Designing a minibinder against GreA from Anaeroplasma

The target was GreA from Anaeroplasma, a bacterial transcription elongation factor. The site on it brought together strand residues, short helical stretches and loops, offering aromatic and aliphatic side chains alongside threonines and charged groups.

The target sequence was: MVNAKQIDLTVQGKKELEDELEWRKVSERDRIKEAIQVAREQGDLSENADYTSAREEQSKNEARITEIEDMLKHARIVEITTIKIRYVAKNLVKEFQVCGSETDPFAGKISNESPLAKAVLGHKAGDHVFMTTETGKDMEIEVLEIKK

The starting binder, a helical protein of 65 residues, was: GNPEYDAIMRMIFRARTTPPSPRFIRRLGRAYRRFARRYAGERGMRRYIRVLDDKIDAIDIYRAQ

Every structure described here was modelled, and every gain, loss or tie was a computed estimate rather than a measurement. Each round made one or more substitutions in the running best, initially the starting binder, and compared the variant with it.

Round 1. The first substitution was Asp53Ser, in the binder's third helix, where the aspartate formed a salt bridge with the target's Lys137. It was predicted to destabilize the complex severely and was dropped. The variant could not be placed on the target with confidence. Serine is short and uncharged, so the loss of a negative partner for the lysine was the likely cause.

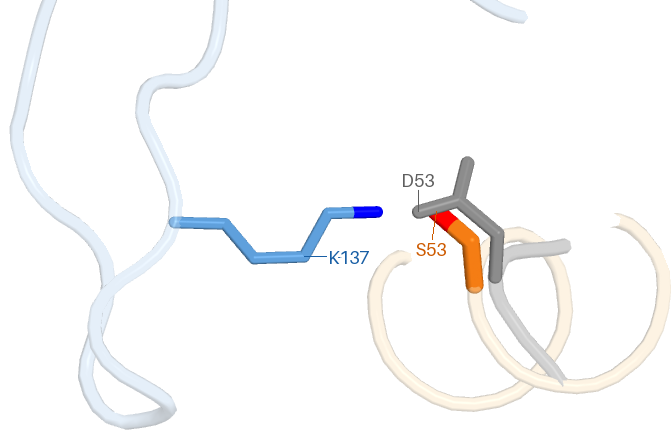
Asp53Ser overlaid on the earlier pose near Lys137, with the old side chain in gray, the new one in orange and target residues in blue. Each close-up shows one of several predicted models, with close polar atoms joined by dashes; the discussion ignores those that don't recur across predictions.

Round 2. Ile61Val shortened a third-helix side chain that rested against the target's Tyr87, Lys90 and Met139. The variant underperformed badly in silico and was set aside. No reliable binding arrangement emerged. Valine keeps the branched, hydrophobic character of isoleucine but has one carbon fewer, which suggested that the position needed the full reach of the larger residue.

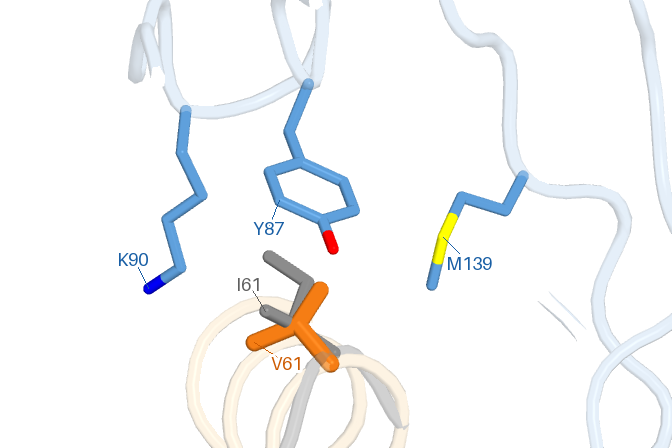
Ile61Val overlaid on the earlier pose, with the target's Tyr87, Lys90 and Met139.

Round 3. At the binder's C-terminus, Gln65Arg replaced a residue that hydrogen-bonded to the target's Tyr87 and lay against both that ring and Phe96. A large destabilization of the complex was predicted, so the glutamine stayed. The variant's position on the target was uncertain. A long, positively charged side chain may have been a poor match for this largely hydrophobic patch.

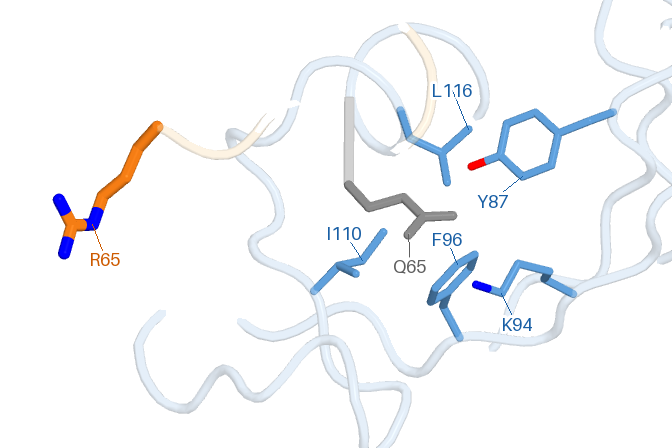
Gln65Arg overlaid on the earlier pose, among the target's Tyr87, Lys94, Phe96, Ile110 and Leu116.

Round 4. Ile61Ala returned to the isoleucine that contacted the target's Tyr87, Lys90 and Met139. This variant fell far short of the running best in silico and was discarded. The binder shifted, bringing Ala61 against the target's Phe96. Its Asp53 and Asp57 gained salt bridges to Lys90, and Asp57 met Tyr87, but hydrogen bonds from the binder's Asp54, Ala64 and Gln65 to the target's Lys90, Leu116 and Tyr87, respectively, disappeared. Together with the valine result, this implied that the bulk of isoleucine helped hold the helix in place.

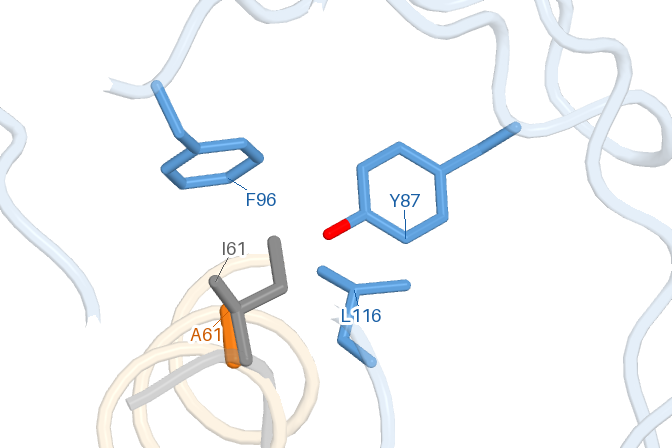
Ile61Ala with the old binder overlaid on the new pose, beside the target's Tyr87, Phe96 and Leu116.

Round 5. Gln65Tyr put an aromatic ring in place of the terminal glutamine, the neighbor of the target's Tyr87 and Phe96. It was predicted to destabilize the complex strongly and was not retained. Modelling gave no trustworthy pose. Although a ring might seem a natural partner for other rings, tyrosine was perhaps too large and rigid, or its hydroxyl too polar, for the space available.

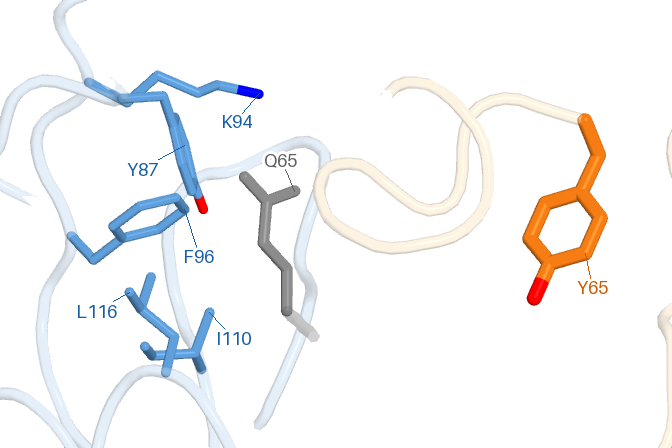
Gln65Tyr overlaid on the earlier pose, among the target's Tyr87, Lys94, Phe96, Ile110 and Leu116.

Round 6. Ile56Leu and Arg63Tyr were made together in the third helix. The isoleucine touched the target's Thr135 and Lys137, while the arginine lay along the target's Glu134 and formed a salt bridge with it. The pair underperformed by a wide margin in silico, and neither was kept. No dependable model of the complex resulted. Removing the charge pair was a plausible cause, but the altered branching at position 56 could also have mattered.

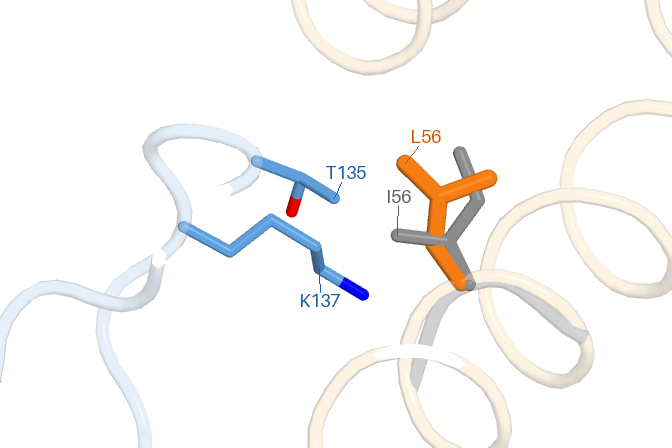
Ile56Leu overlaid on the earlier pose, next to the target's Thr135 and Lys137.

Round 7. Ile8Leu was combined with Gln65Leu. Ile8, in the first helix, had no persistent contact with the target, whereas Gln65 engaged the target's Tyr87 and Phe96. The combination was predicted to stabilize the complex and became the running best. Leu8 also stayed clear of the interface. Leu65 gave up Tyr87 and nestled against the target's Phe96, Pro105 and Ile110, while a backbone hydrogen bond between the binder's Asp54 and the target's Lys90 was lost. A moderately sized nonpolar side chain probably suited this patch better than glutamine, arginine or tyrosine, although its effect was not separated from that of Ile8Leu.

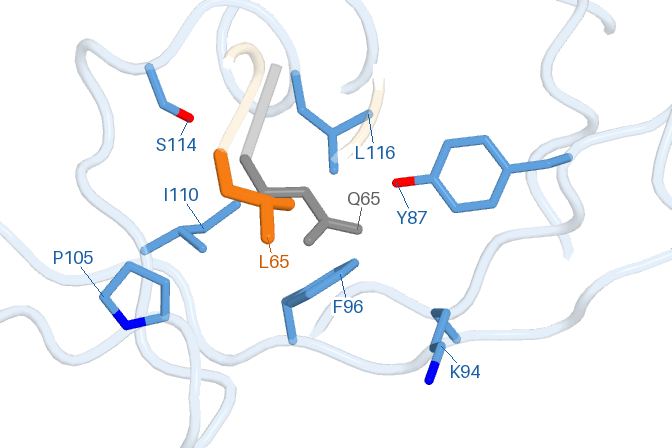
Gln65Leu amid the target's Tyr87, Phe96, Pro105, Ile110 and Leu116.

Round 8. In the second helix, Ile25Leu altered a side chain that leaned on the target's loop residues Glu134 and Thr135. The variant outperformed the running best in silico and took its place. Leu25 touched the same residues, so the contacts did not explain the gain. Leucine branches farther from the backbone and generally favors helices more than isoleucine does, and either property might have helped.

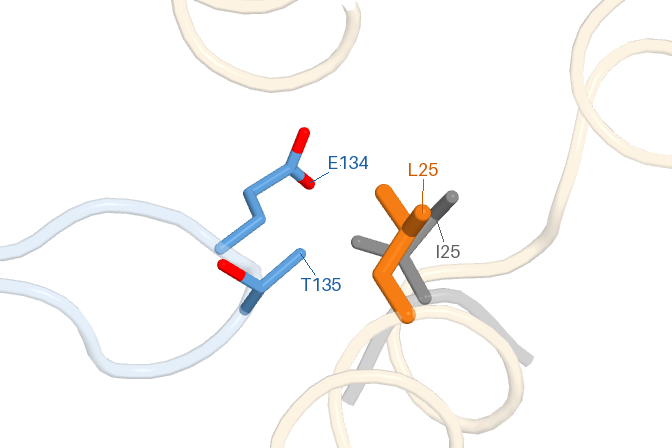
Ile25Leu beside the target's Glu134 and Thr135.

Round 9. Gly29Asn added a side chain at a second-helix position that only grazed the target's Thr135. The complex was predicted to be greatly destabilized, and the glycine was retained. Asn29 pressed against Thr135 and hydrogen-bonded to its backbone, but the binder's Arg33 lost its own hydrogen bond to that backbone. The asparagine apparently displaced an existing interaction, and glycine may have been useful because it left room for the loop.

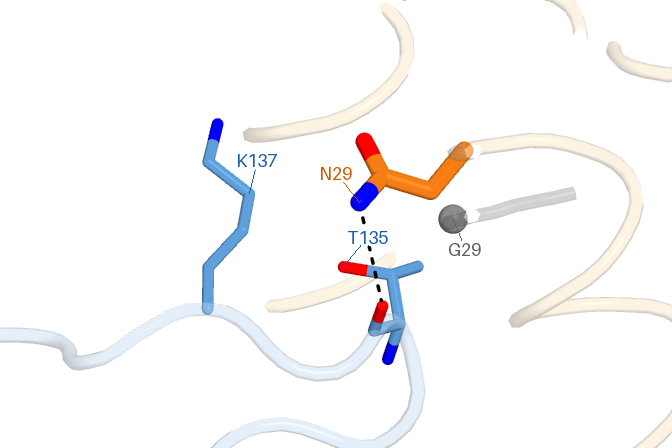
Gly29Asn near the target's Thr135 and Lys137.

Round 10. Met9Glu introduced a negative charge in the first helix, where the methionine made no lasting contact with the target. This substitution was predicted to stabilize the complex, and it joined the running best. Glu9 did not engage the target steadily either, leaving the result unexplained by the interface. One possibility was that an acidic residue offset some of the charge in this arginine-rich binder.

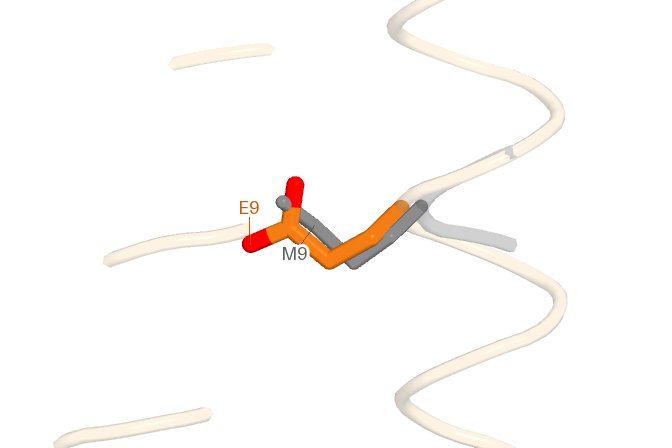
Met9Glu, with no target residue close enough to be drawn.

Round 11. Asp57Glu and Asp60Ser changed a pair of third-helix aspartates. In the running best, Asp57 lay against the target's Lys90 and made salt bridges to it and to Lys137. Asp60 sat against the target's Thr133 and Thr135, hydrogen-bonding to both and to the Thr135 backbone. The variant underperformed heavily in silico and was rejected. Glu57 kept the Lys90 bridge but merely touched Lys137, and Ser60 retained only a contact with Thr133. The binder moved, gaining contacts to the target's Glu134 through Pro22 and Arg26 and a backbone hydrogen bond from Ile61 to the target's Tyr87. However, Arg63 left Glu134 and Ile61 left Met139. Losing the threonine hydrogen bonds probably hurt, though the longer residue at 57 may have contributed.

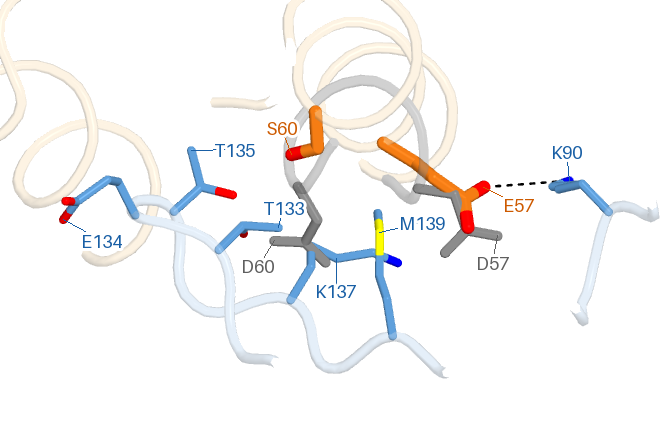
Asp57Glu and Asp60Ser with the target's Lys90, Thr133, Thr135 and Lys137.

Round 12. Arg26Asn came with Asp60Asn. The second-helix arginine only brushed the target's Glu134, and the aspartate made the hydrogen bonds to the target's Thr133 and Thr135. Together they were predicted to destabilize the complex sharply, and both were dropped. Asn26 formed a backbone-to-backbone hydrogen bond with Glu134. Asn60 still bonded to both threonines but lost the Thr135 backbone. The binder's Arg63 and Leu65 also lost close contact with the target's Glu134 and Pro105, respectively. An amide accepts hydrogen bonds less strongly than a carboxylate, a possible explanation that this pairing could not isolate.

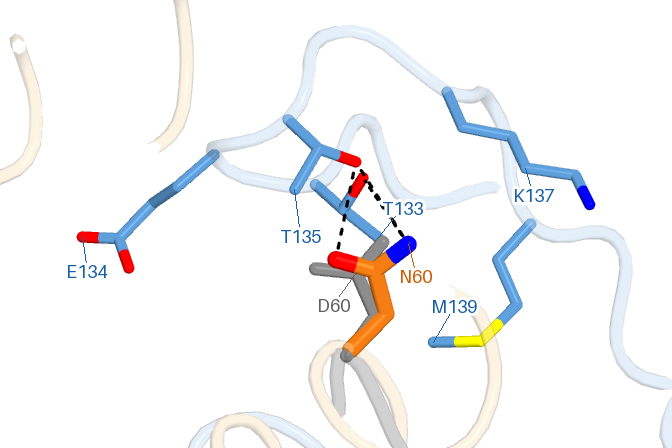
Asp60Asn near the target's Thr133, Glu134 and Thr135.

Round 13. Asp54Asn and Asp60Asn neutralized the third-helix residues that, respectively, formed a salt bridge with the target's Lys90 and bonded to its Thr133 and Thr135. In silico the variant underperformed by a large margin, leaving the running best unchanged. Asn54 hydrogen-bonded to Lys90, and Asn60 again bonded to the threonines without holding the Thr135 backbone. The pose shifted, and the binder's Arg26 replaced Arg63 as the partner of the target's Glu134. The binder's Asp57 settled against Lys137, while its Ala64 met Phe96 but lost a backbone hydrogen bond to Leu116. Asp60Asn, shared with the previous round, was the likelier culprit.

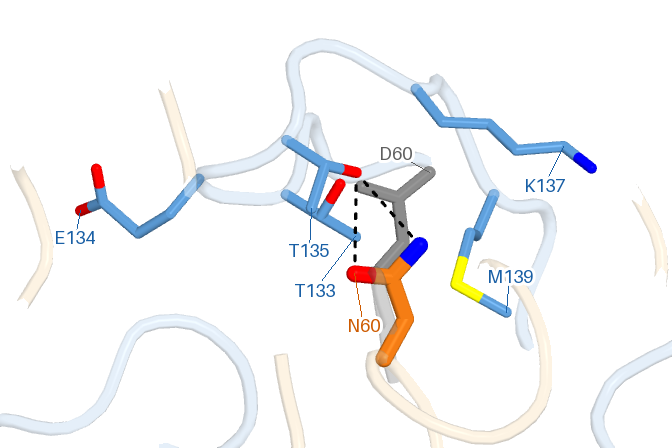
Asp60Asn with the target's Thr133, Thr135, Lys137 and Met139.

Round 14. Asp54Trp placed a large aromatic residue where the aspartate paired with the target's Lys90. The predicted stability of the complex was essentially unchanged, and the substitution was not adopted. Trp54 lay against the lysine, so nonpolar contact may have compensated for the missing salt bridge. This tolerance added to the suspicion that position 60 was responsible in the previous round.

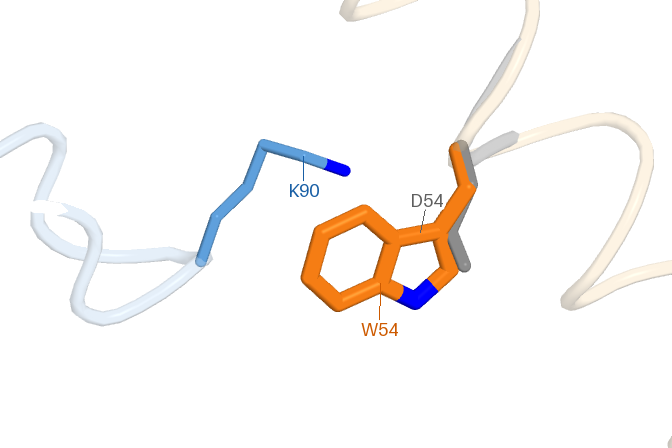
Asp54Trp beside the target's Lys90.

Round 15. Leu25Gln and Leu65Val changed the leucine against the target's Glu134 and Thr135 and the leucine against its Phe96, Pro105 and Ile110. The variant underperformed in silico and was not carried forward. Gln25 kept the same neighbors, while Val65 exchanged Pro105 for the target's Leu116. The binder's Pro22 and Arg26 gained contacts with Glu134, but its Asp57 lost Lys90 and its Asp60 lost the Thr135 backbone. Either the added polarity at 25 or the shorter reach at 65 could have loosened the fit.

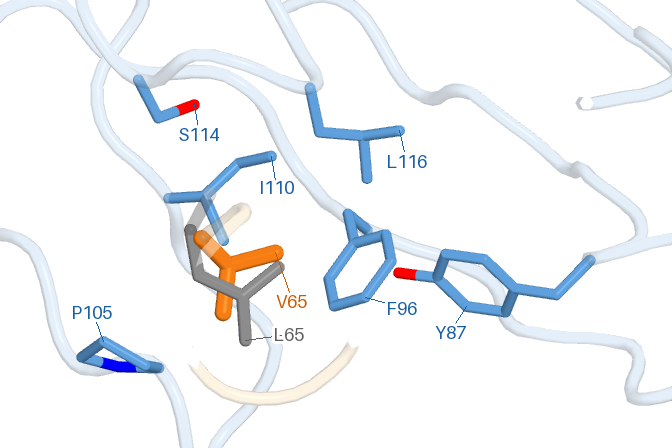
Leu65Val among the target's Phe96, Pro105, Ile110 and Leu116.

Round 16. Arg33Met and Asp60Glu altered residues in the second and third helices that both hydrogen-bonded to the backbone of the target's Thr135, with Asp60 also bonding to Thr133. The prediction was a severe destabilization of the complex, so neither was kept. The variant found no well-defined position on the target. Methionine cannot donate the hydrogen bond that arginine did, and glutamate may have carried its charge too far out, but their effects could not be told apart.

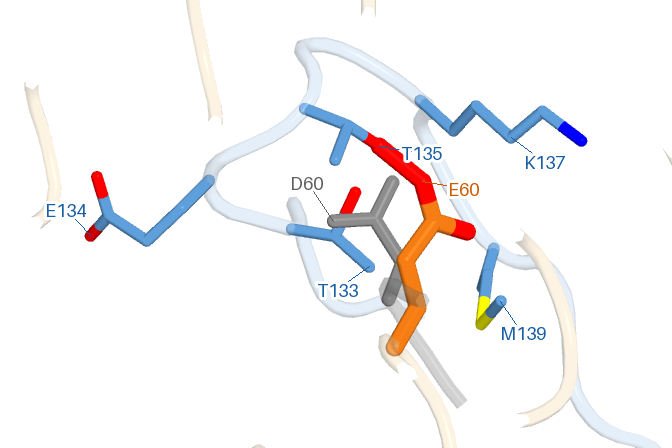
Asp60Glu overlaid on the earlier pose, near the target's Thr133, Glu134 and Thr135.

Round 17. Arg26Gly and Tyr62Arg changed second- and third-helix residues that made only glancing contact with the target's Glu134 and Phe106, respectively. The variant performed about as well as the running best in silico and did not replace it. Gly26 still skimmed Glu134, and Arg62 had no consistent target partner. Both positions seemed peripheral, although opposing effects could have cancelled.

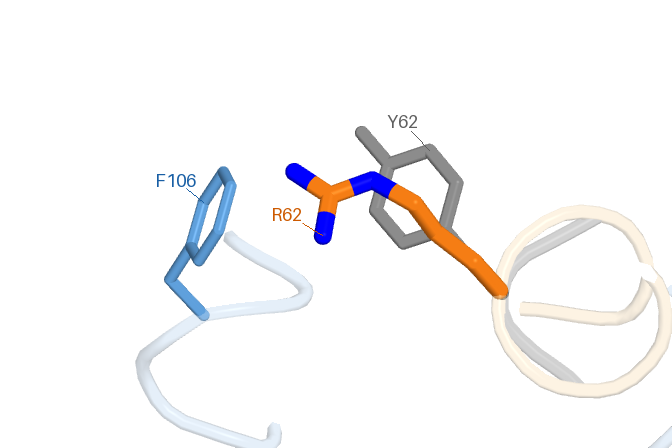
Tyr62Arg near the target's Phe106.

The best design overall was the one reached in round 10, carrying Ile8Leu, Met9Glu, Ile25Leu and Gln65Leu. It far outperformed the starting binder in silico, and its interface was predicted with confidence.

Its sequence was: GNPEYDALERMIFRARTTPPSPRFLRRLGRAYRRFARRYAGERGMRRYIRVLDDKIDAIDIYRAL

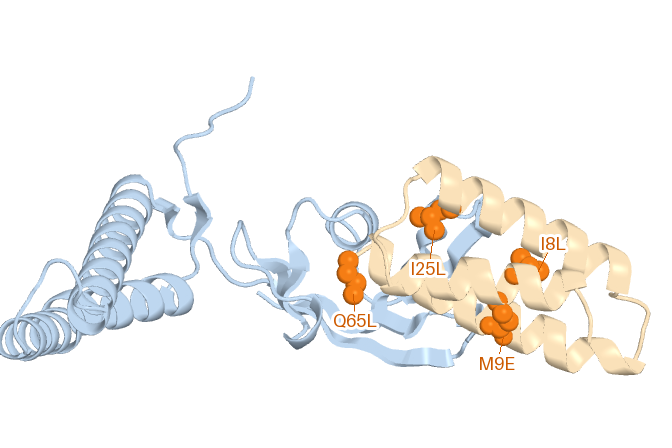
The final complex, with the target in pale blue, the binder in pale orange and the side chains that differ from the start as orange spheres.

For this target, the predictions favored a binder whose third helix carried most of the interface. Its Asp53 and Asp57 met the target's Lys137, Asp57 also met Lys90, and Arg63 paired with Glu134. At the target's Thr133 and Thr135, they favored a short carboxylate at binder position 60, although its replacements were never tried alone. Around that loop, the preferred binder kept Arg33 as a hydrogen-bond donor, Leu25 and Ile56 as nonpolar contacts, and glycine at 29.

On the hydrophobic side, the predictions favored isoleucine at binder position 61, against the target's Tyr87 and Met139, and leucine at 65, against Phe96, Pro105 and Ile110, with the binder's Ala64 backbone bonded to the target's Leu116. Binder positions 26, 54 and 62 appeared more tolerant, and glutamate at 9 was favored without any steady target contact. The changes to avoid, by these estimates, were shrinking Ile61, putting arginine or tyrosine at 65, crowding position 29, trading Asp53 for serine, and disturbing the hydrogen bonds to the target's Thr135 backbone.